# Designing a minibinder against an ABM domain

The surface covered by this binder consists of an exposed β-strand near the target's C-terminus, the tail that follows it, and a neighbouring patch of helices. The target is an ABM domain-containing protein from a Chloroflexota bacterium. None of these binders has been made or assayed, so every structure and outcome is computed.

Target sequence: MTGRVTVFFEANPERRARLLELLRADAEGSPAEPGNVCFRVSQDIVDSDRFVICEDWESREALHEHFEQDYAKAVKAAFTDPQLITGFDTWFAGEGA

Starting binder, 63 residues: DSYFYLKIRYDVENGIFYVRVGDKEFYFIKDKDGDLKLLGHDDDDDDDDLLEYIRKLIKLLFN

Here is the predicted structure of the unmutated complex.
């Protein structure tokens, strides 16, 4: 197992519905990708503007291939778009230096 | 066989990535062209390989 990513993030409340559309596409497509071990998006039961993505990939190459998909590019762009996401905090564990 | 753990936080107001690896912290800012520039770090031991790994990871995941 060479890459685990956990992203906690907060939606802009005014654009949460749009962010959910992007997240849903990512969550529907990603589990079918070669090398995906796990891909889940969860919404907090106390604060509906808070989310977590849990990802697990067999290799760094599988993760690179993931970001060639349109749905993955859309979510990646959202993480630095304050119109969609107002902050995030990520843990990554993987092989490397 | 190395396996390590990173925490990445993004400050949307200032456009700064804060990265912690063990007891080391790194600070990157996305410039107007979208490139990640190292603002600084609190480690006096240079580890160019680790720095490049972090930069590539941020680009892969968030840039």
């Amino acid at each position: 197992m060479t890459g685990r990513v956990t992203v906690f993030f907060e939606a802009n409340p005014e654009r949460r519905a749009r962010l959910l559309e992007l997240l849903r596409a990512d969550a529907e497509g990603s589990p079918a990708e070669p090398g995906n071990v796990c891909f889940r998006v969860s919404q907090d039961i106390v604060d509906s503007d808070r989310f977590v993505i849990c990802e697990d990939w067999e290799s760094r190459e599988a993760l690179h291939e993931h970001f060639e998909q349109d749905y993955a590019k859309a979510v990646k762009a959202a993480f630095t778009d304050p119109q969609l996401i107002t902050g995030f905090d990520t843990w990554f564990a993987g092989e490397g230096a | 066989d190395s396996y390590f753990y990173l925490k990445i936080r993004y400050d949307v107001e200032n456009g700064i990535f804060y990265v912690r690896v063990g007891d080391k912290e790194f600070y990157f800012i996305k410039d107007k062209d979208g490139d990640l520039k190292l603002l600084g770090h609190d480690d006096d031991d240079d580890d160019d390989d680790l720095l490049e790994y972090i930069r590539k990871l941020i680009k892969l995941l968030f840039n």

The binder's first strand pairs with the target's strand along Phe88 to Gly94, while its helix lies against target residues including Phe67, Phe79 and Phe92. All substitutions are in the binder. Each mutant is built on, and compared with, the best design so far, called the template.

## Tyr3→Thr, Phe4→Arg and Leu61→Val

According to the prediction, this mutant binds far worse than the template. In the template, binder Tyr3 and Phe4 lie along the target's Ala93 to Gly96, and binder Leu61 meets the target's Val5 and Phe67. The mutant cannot be placed reliably. Losing two rings and shortening the leucine may remove too much nonpolar surface.

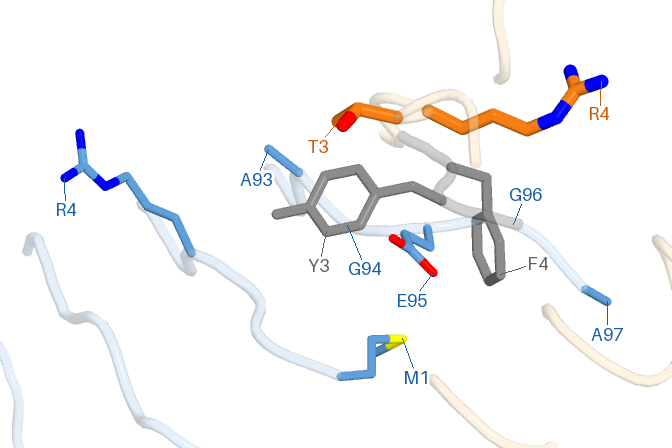
Phe4→Arg and Tyr3→Thr near target Ala93 to Gly96, with old side chains gray, new ones orange and target residues blue. Here and below, any dashes link polar atoms that lie close in one sampled model; the text goes by what most predictions agree on, which may be fewer bonds.

## Leu57→Phe and Phe62→Leu

With these two helix substitutions, predicted binding suffers badly. Binder Leu57 normally touches target Phe92, and binder Phe62 sits among target Val7, Phe79, Phe88 and Thr90. No dependable complex emerges. Crowding at the first site or a gap at the second could be responsible.

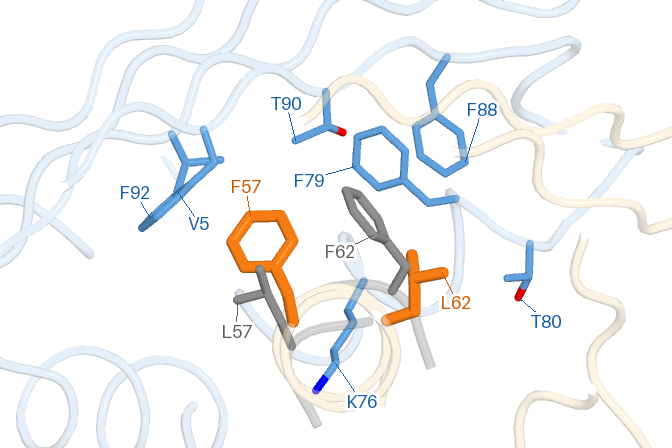
Phe62→Leu and Leu57→Phe with target Phe79, Phe88, Thr90 and Phe92.

## Phe4→Leu and Leu60→Met

This mutant's predicted affinity probably stays level with the template's, which is retained. Binder Leu4 keeps the backbone hydrogen bond to target Gly94 and the contact with Gly96. Binder Met60 still covers target Leu63 and Phe67, trading His64 for Arg60. Both sites seem to tolerate another sizeable nonpolar side chain.

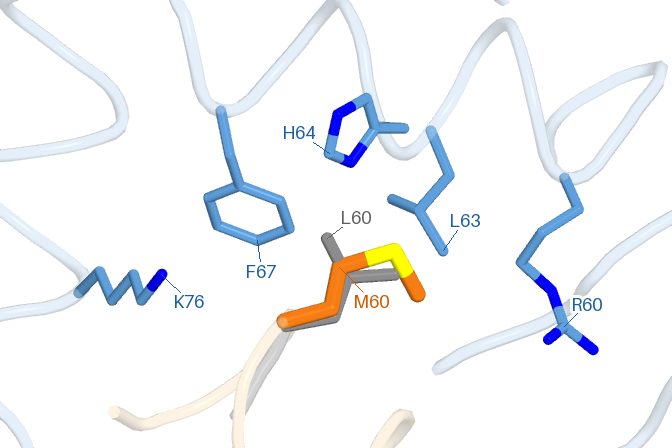
Leu60→Met with target Arg60, Leu63, His64, Phe67 and Lys76.

## Tyr5→Phe, Arg9→Leu and Leu57→Val

The computed binding call for this trio is a loss. In the template, binder Tyr5 rests on target Trp91 and Ala93, binder Arg9 on target Asp89, and binder Leu57 on target Phe92. The mutant's position is uncertain, though removing a positive charge beside an aspartate and shortening a helix contact are both plausible costs.

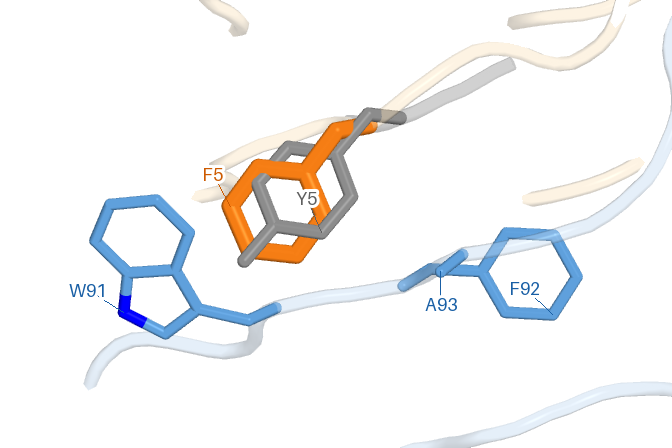
Tyr5→Phe with target Trp91, Phe92 and Ala93.

## Tyr3→Trp, Leu61→Phe and Asn63→Lys

These substitutions appear highly detrimental to predicted binding, and they leave no trustworthy binding geometry. Larger rings may fit poorly where binder Tyr3 follows the target's tail and binder Leu61 meets target Val5 and Phe67. Binder Asn63 only grazes target Lys76, but a lysine there could repel it.

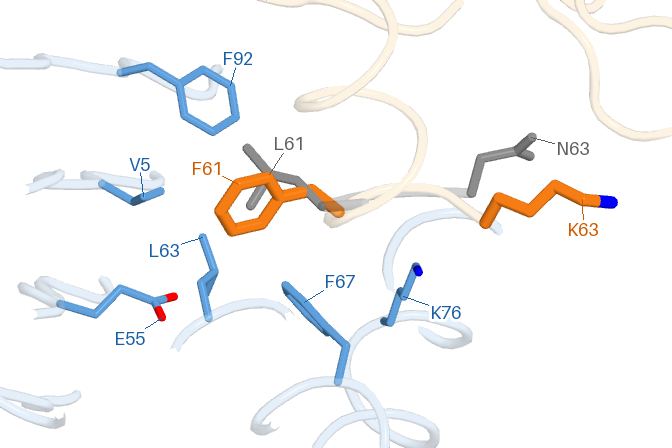
Leu61→Phe and Asn63→Lys with target Val5, Phe67 and Lys76.

## Tyr53→Thr and Leu60→Lys

The prediction has this mutant binding much worse than the template. Binder Tyr53 had hydrogen-bonded to target Arg60 and the Glu95 backbone, while binder Leu60 covered target Leu63, His64 and Phe67. The new contacts are unresolved. Threonine probably lacks the reach, and lysine brings charge to a largely nonpolar patch.

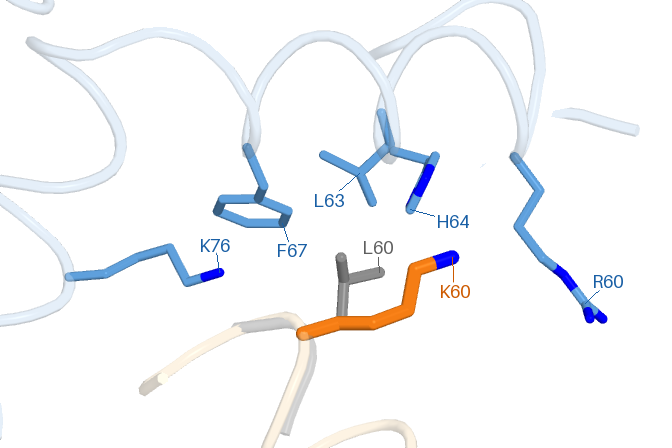
Leu60→Lys with target Arg60, Leu63, His64, Phe67 and Lys76.

## Tyr3→Phe and Lys7→Arg

With this pair, predicted binding improves, and the mutant becomes the template. Binder Phe3 lies on target Ala93, Gly94 and Glu95, just as tyrosine did. Binder Arg7 preserves the salt bridge to target Asp89 and the contact with Trp91. Arginine's flat, charged end suits an acid beside an aromatic ring, but the unchanged contacts do not explain the gain.

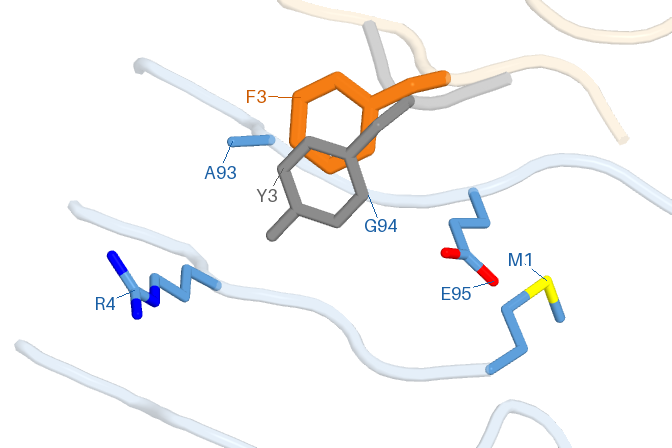
Tyr3→Phe with target Ala93, Gly94 and Glu95.

## Phe3→Val, Leu6→Phe and Phe17→Pro

Predicted affinity probably sinks far below the template's, and the mutant finds no convincing placement. Binder Phe3 had covered target Ala93 to Glu95, binder Leu6 had paired with target Phe92, and binder Phe17 had touched target Phe88. Proline lacks a backbone NH and could disrupt the binder's second strand, although the other changes may also contribute.

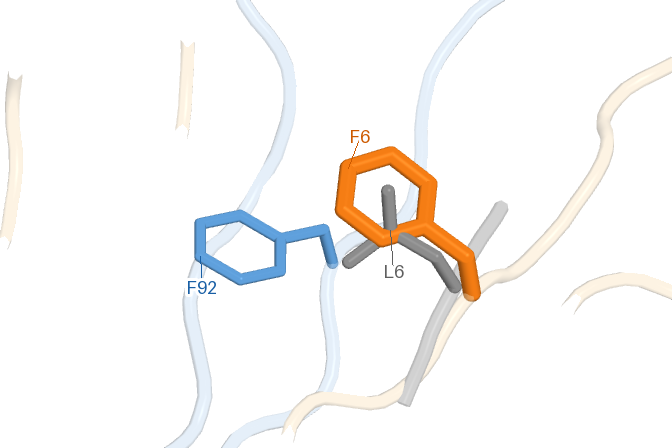
Leu6→Phe with target Phe92.

## Tyr10→Phe and Leu61→Val

The modelled binding call is a heavy loss. Binder Tyr10 had contacted target Thr80 and Phe88, with a backbone hydrogen bond to the latter, but the mutant's interface is undetermined. Leu61→Val has now appeared in two poor mutants, hinting that valine is too short to reach target Val5 and Phe67.

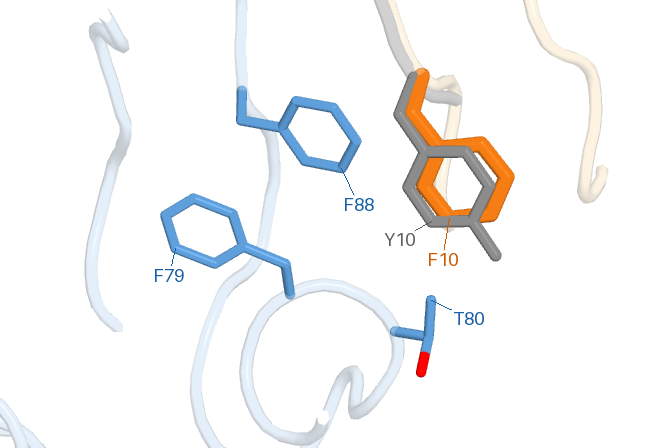
Tyr10→Phe with target Phe79, Thr80 and Phe88.

## Val12→Tyr and Tyr53→Phe

This pair appears beneficial to predicted binding, and both substitutions are carried forward. In its binder loop, Val12 reached only target Pro82 and Thr86. Tyr12 adds target Phe79, Thr80, Ile85, Gly87 and Phe88, and hydrogen-bonds to the Phe79 backbone. Tyrosine suits a recess with nonpolar walls and an available backbone partner.

Binder Phe53 keeps target Gly96 and gains Phe92. Elsewhere, the binder loses Tyr10's backbone bond and Phe17's contact with target Phe88, along with Leu61's contact with target Val5. The larger loop contact is an appealing explanation, but neither substitution is examined alone.

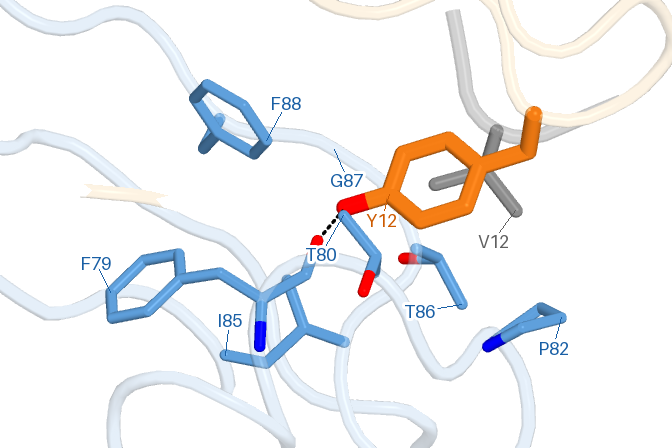
Val12→Tyr with target Phe79, Thr80, Pro82 and Ile85 to Phe88.

## Tyr10→Phe and Leu57→Ile

According to the prediction, this mutant binds about as well as the template, so it is not adopted. Binder Phe10 retains target Thr80 and Phe88, while binder Ile57 keeps target Phe92 and adds Arg60. The hydroxyl at binder position 10 seems dispensable here, which casts more suspicion on Leu61→Val in the earlier pairing.

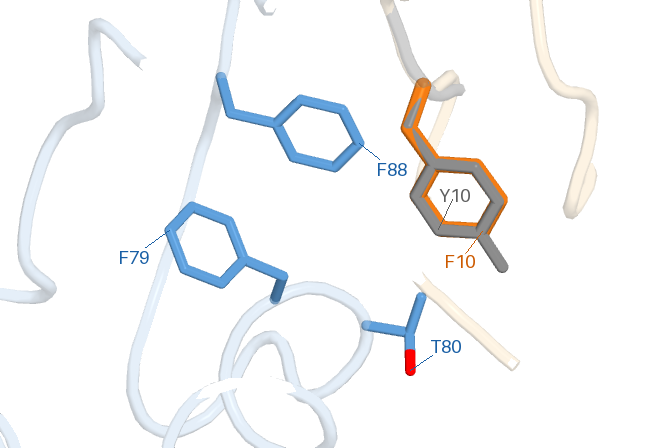
Tyr10→Phe beside target Phe79, Thr80 and Phe88.

## Phe3→Leu, Ile8→Asn and Leu60→Arg

With these changes, predicted binding suffers severely, and no credible complex forms. Binder Phe3 loses its ring beside target Ala93 to Glu95. Binder Ile8, whose backbone bonds to target Thr90, becomes a residue less suited to β-strands. Arginine at binder position 60 again puts charge where leucine covered target Leu63 and Phe67. Any of these could matter.

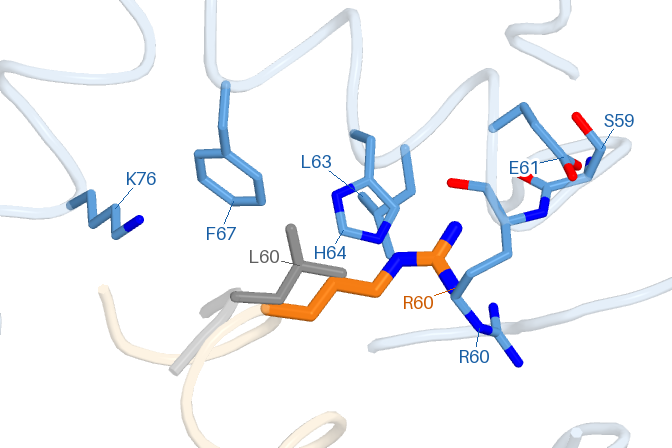
Leu60→Arg, with the mutant overlaid on the template's pose, near target Arg60, Leu63, His64 and Phe67.

## Phe62→Tyr and Asn63→Val

Computed affinity probably remains level, and the template stands. Binder Tyr62 keeps the ring's contacts with target Phe79, Phe88 and Thr90, and adds a hydrogen bond to Thr90. Binder Val63, like asparagine, only brushes target Lys76. The new bond may merely repay the cost of taking a hydroxyl out of water.

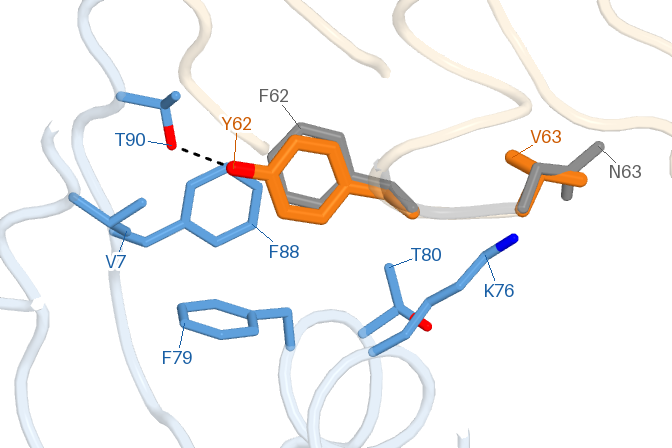
Phe62→Tyr and Asn63→Val with target Lys76, Phe79, Phe88 and Thr90.

## Asp1→Ser, Phe4→Tyr and Leu57→Ile

The predicted binding call is a gain, and all three substitutions enter the template. Serine removes the negative charge that binder Asp1 held near target Glu95. Binder Tyr4 preserves the contacts with target Gly94 and Gly96, and binder Ile57 stays on target Phe92. Binder Phe53 also gains target Glu95, and binder Leu61 regains target Val5.

Relief of repulsion is plausible but unproven. The earlier Leu57→Ile mutant also lost that close approach of charges and made the same additional contacts, without improving.

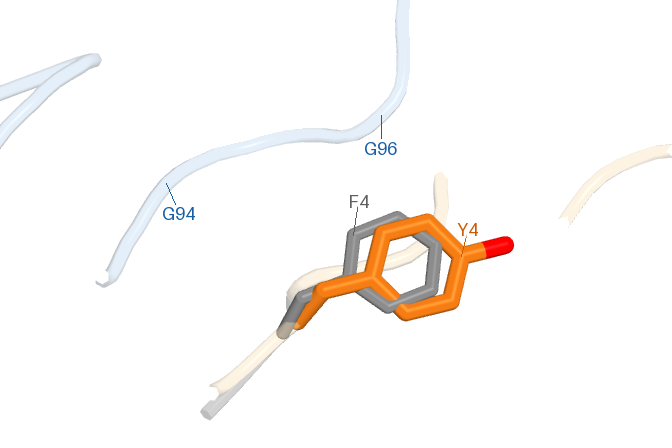
Phe4→Tyr with target Gly94 and Gly96.

## Leu61→Ile and Phe62→Tyr

This pair appears detrimental to binding in the model. Binder Ile61 still meets target Val5 and Phe67, and binder Tyr62 again hydrogen-bonds to target Thr90, so the contacts alone do not explain the decline. Because Phe62→Tyr was tolerated in another combination, isoleucine is the likelier cause, perhaps because its β-branched shape fits the helix less well.

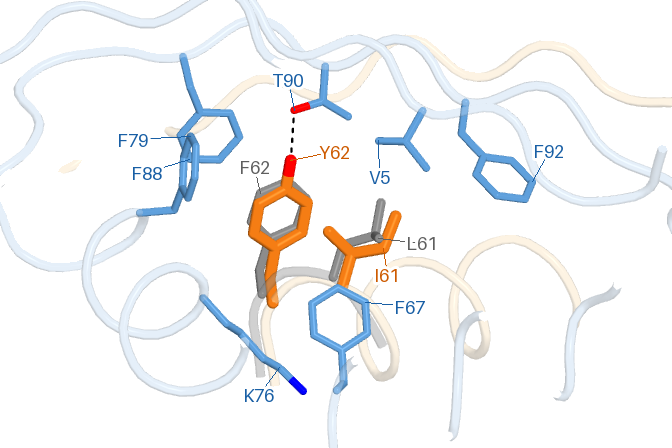
Phe62→Tyr and Leu61→Ile with target Val5, Phe67, Phe79, Phe88 and Thr90.

## Tyr10→Phe and Leu60→Glu

The prediction places this mutant below the template. Binder Phe10 keeps target Thr80 and Phe88. Binder Glu60 retains the backbone hydrogen bond to target Lys76 but loses contact with Leu63, His64 and Phe67. Since Tyr10→Phe has been tolerated before, uncovering this patch probably explains the loss.

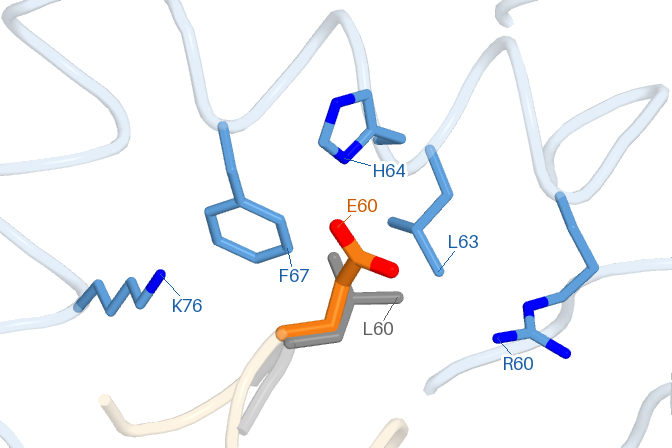
Leu60→Glu with target Arg60, Leu63, His64, Phe67 and Lys76.

## Arg9→Glu and Phe62→Trp

Here predicted binding suffers greatly. Binder Glu9 puts a negative charge against target Asp89, where arginine offered a positive one. Binder Trp62 keeps target Phe88 and Thr90 but loses Phe79. The binder's Tyr10 also leaves target Thr80, its Tyr12 leaves target Ile85, and its Lys59 loses a backbone bond to target Lys76. Repulsion and an oversized ring may both loosen the interface.

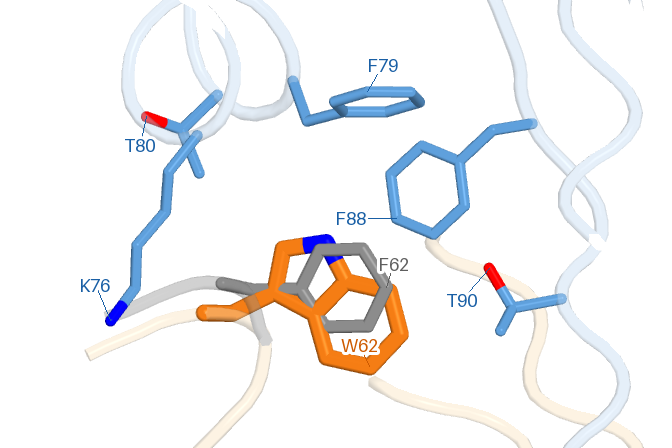
Phe62→Trp with target Lys76, Phe79, Thr80, Phe88 and Thr90.

## Leu6→Tyr and Leu61→Asn

Predicted affinity probably falls well below the template's, with no reliable bound arrangement. Tyrosine may crowd target Phe92, which binder Leu6 had fitted against. Asparagine at binder position 61 offers a polar amide to the nonpolar target residues Val5 and Phe67.

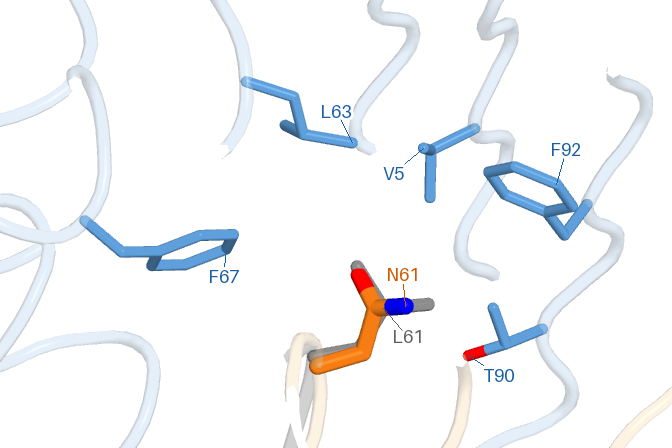
Leu61→Asn, with the mutant overlaid on the template's pose, near target Val5, Phe67 and Phe92.

## The resulting design and what this target asks of a binder

The best design carries Asp1→Ser, Tyr3→Phe, Phe4→Tyr, Lys7→Arg, Val12→Tyr, Tyr53→Phe and Leu57→Ile. It is predicted to bind far better than the starting binder, with a confidently modelled interface.

Final binder: SSFYYLRIRYDYENGIFYVRVGDKEFYFIKDKDGDLKLLGHDDDDDDDDLLEFIRKIIKLLFN

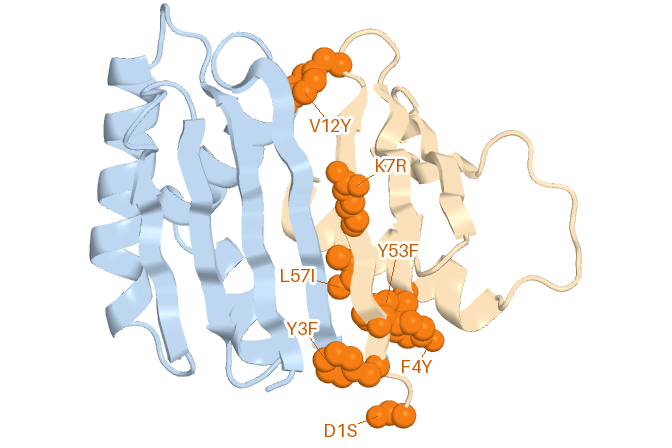
The final complex, with the target pale blue, the binder pale orange and side chains that differ from the start shown as orange spheres.

The predictions favor a binder strand whose positions 4, 6 and 8 pair through their backbones with target Gly94, Phe92 and Thr90. Along the binder, they favor phenylalanine at 3, leucine at 6, arginines at 7 and 9 beside target Asp89, and an aromatic ring at 10. Tyrosine at 12 fills the recess between target Phe79 and Phe88.

In the binder's helix, they favor phenylalanine at 53 and isoleucine or leucine at 57 against target Phe92. Position 60 suits leucine or methionine over target Leu63 and Phe67, and position 62 suits phenylalanine or possibly tyrosine. Position 61 is best left as leucine, since every mutant that changes it fares worse.

The predictions argue against charge at binder position 60, an acid facing target Asp89, aromatic rings at 6, tryptophan at 62, and substitutions that weaken the binder's strands. Because every mutant combines substitutions, these individual preferences remain inferences.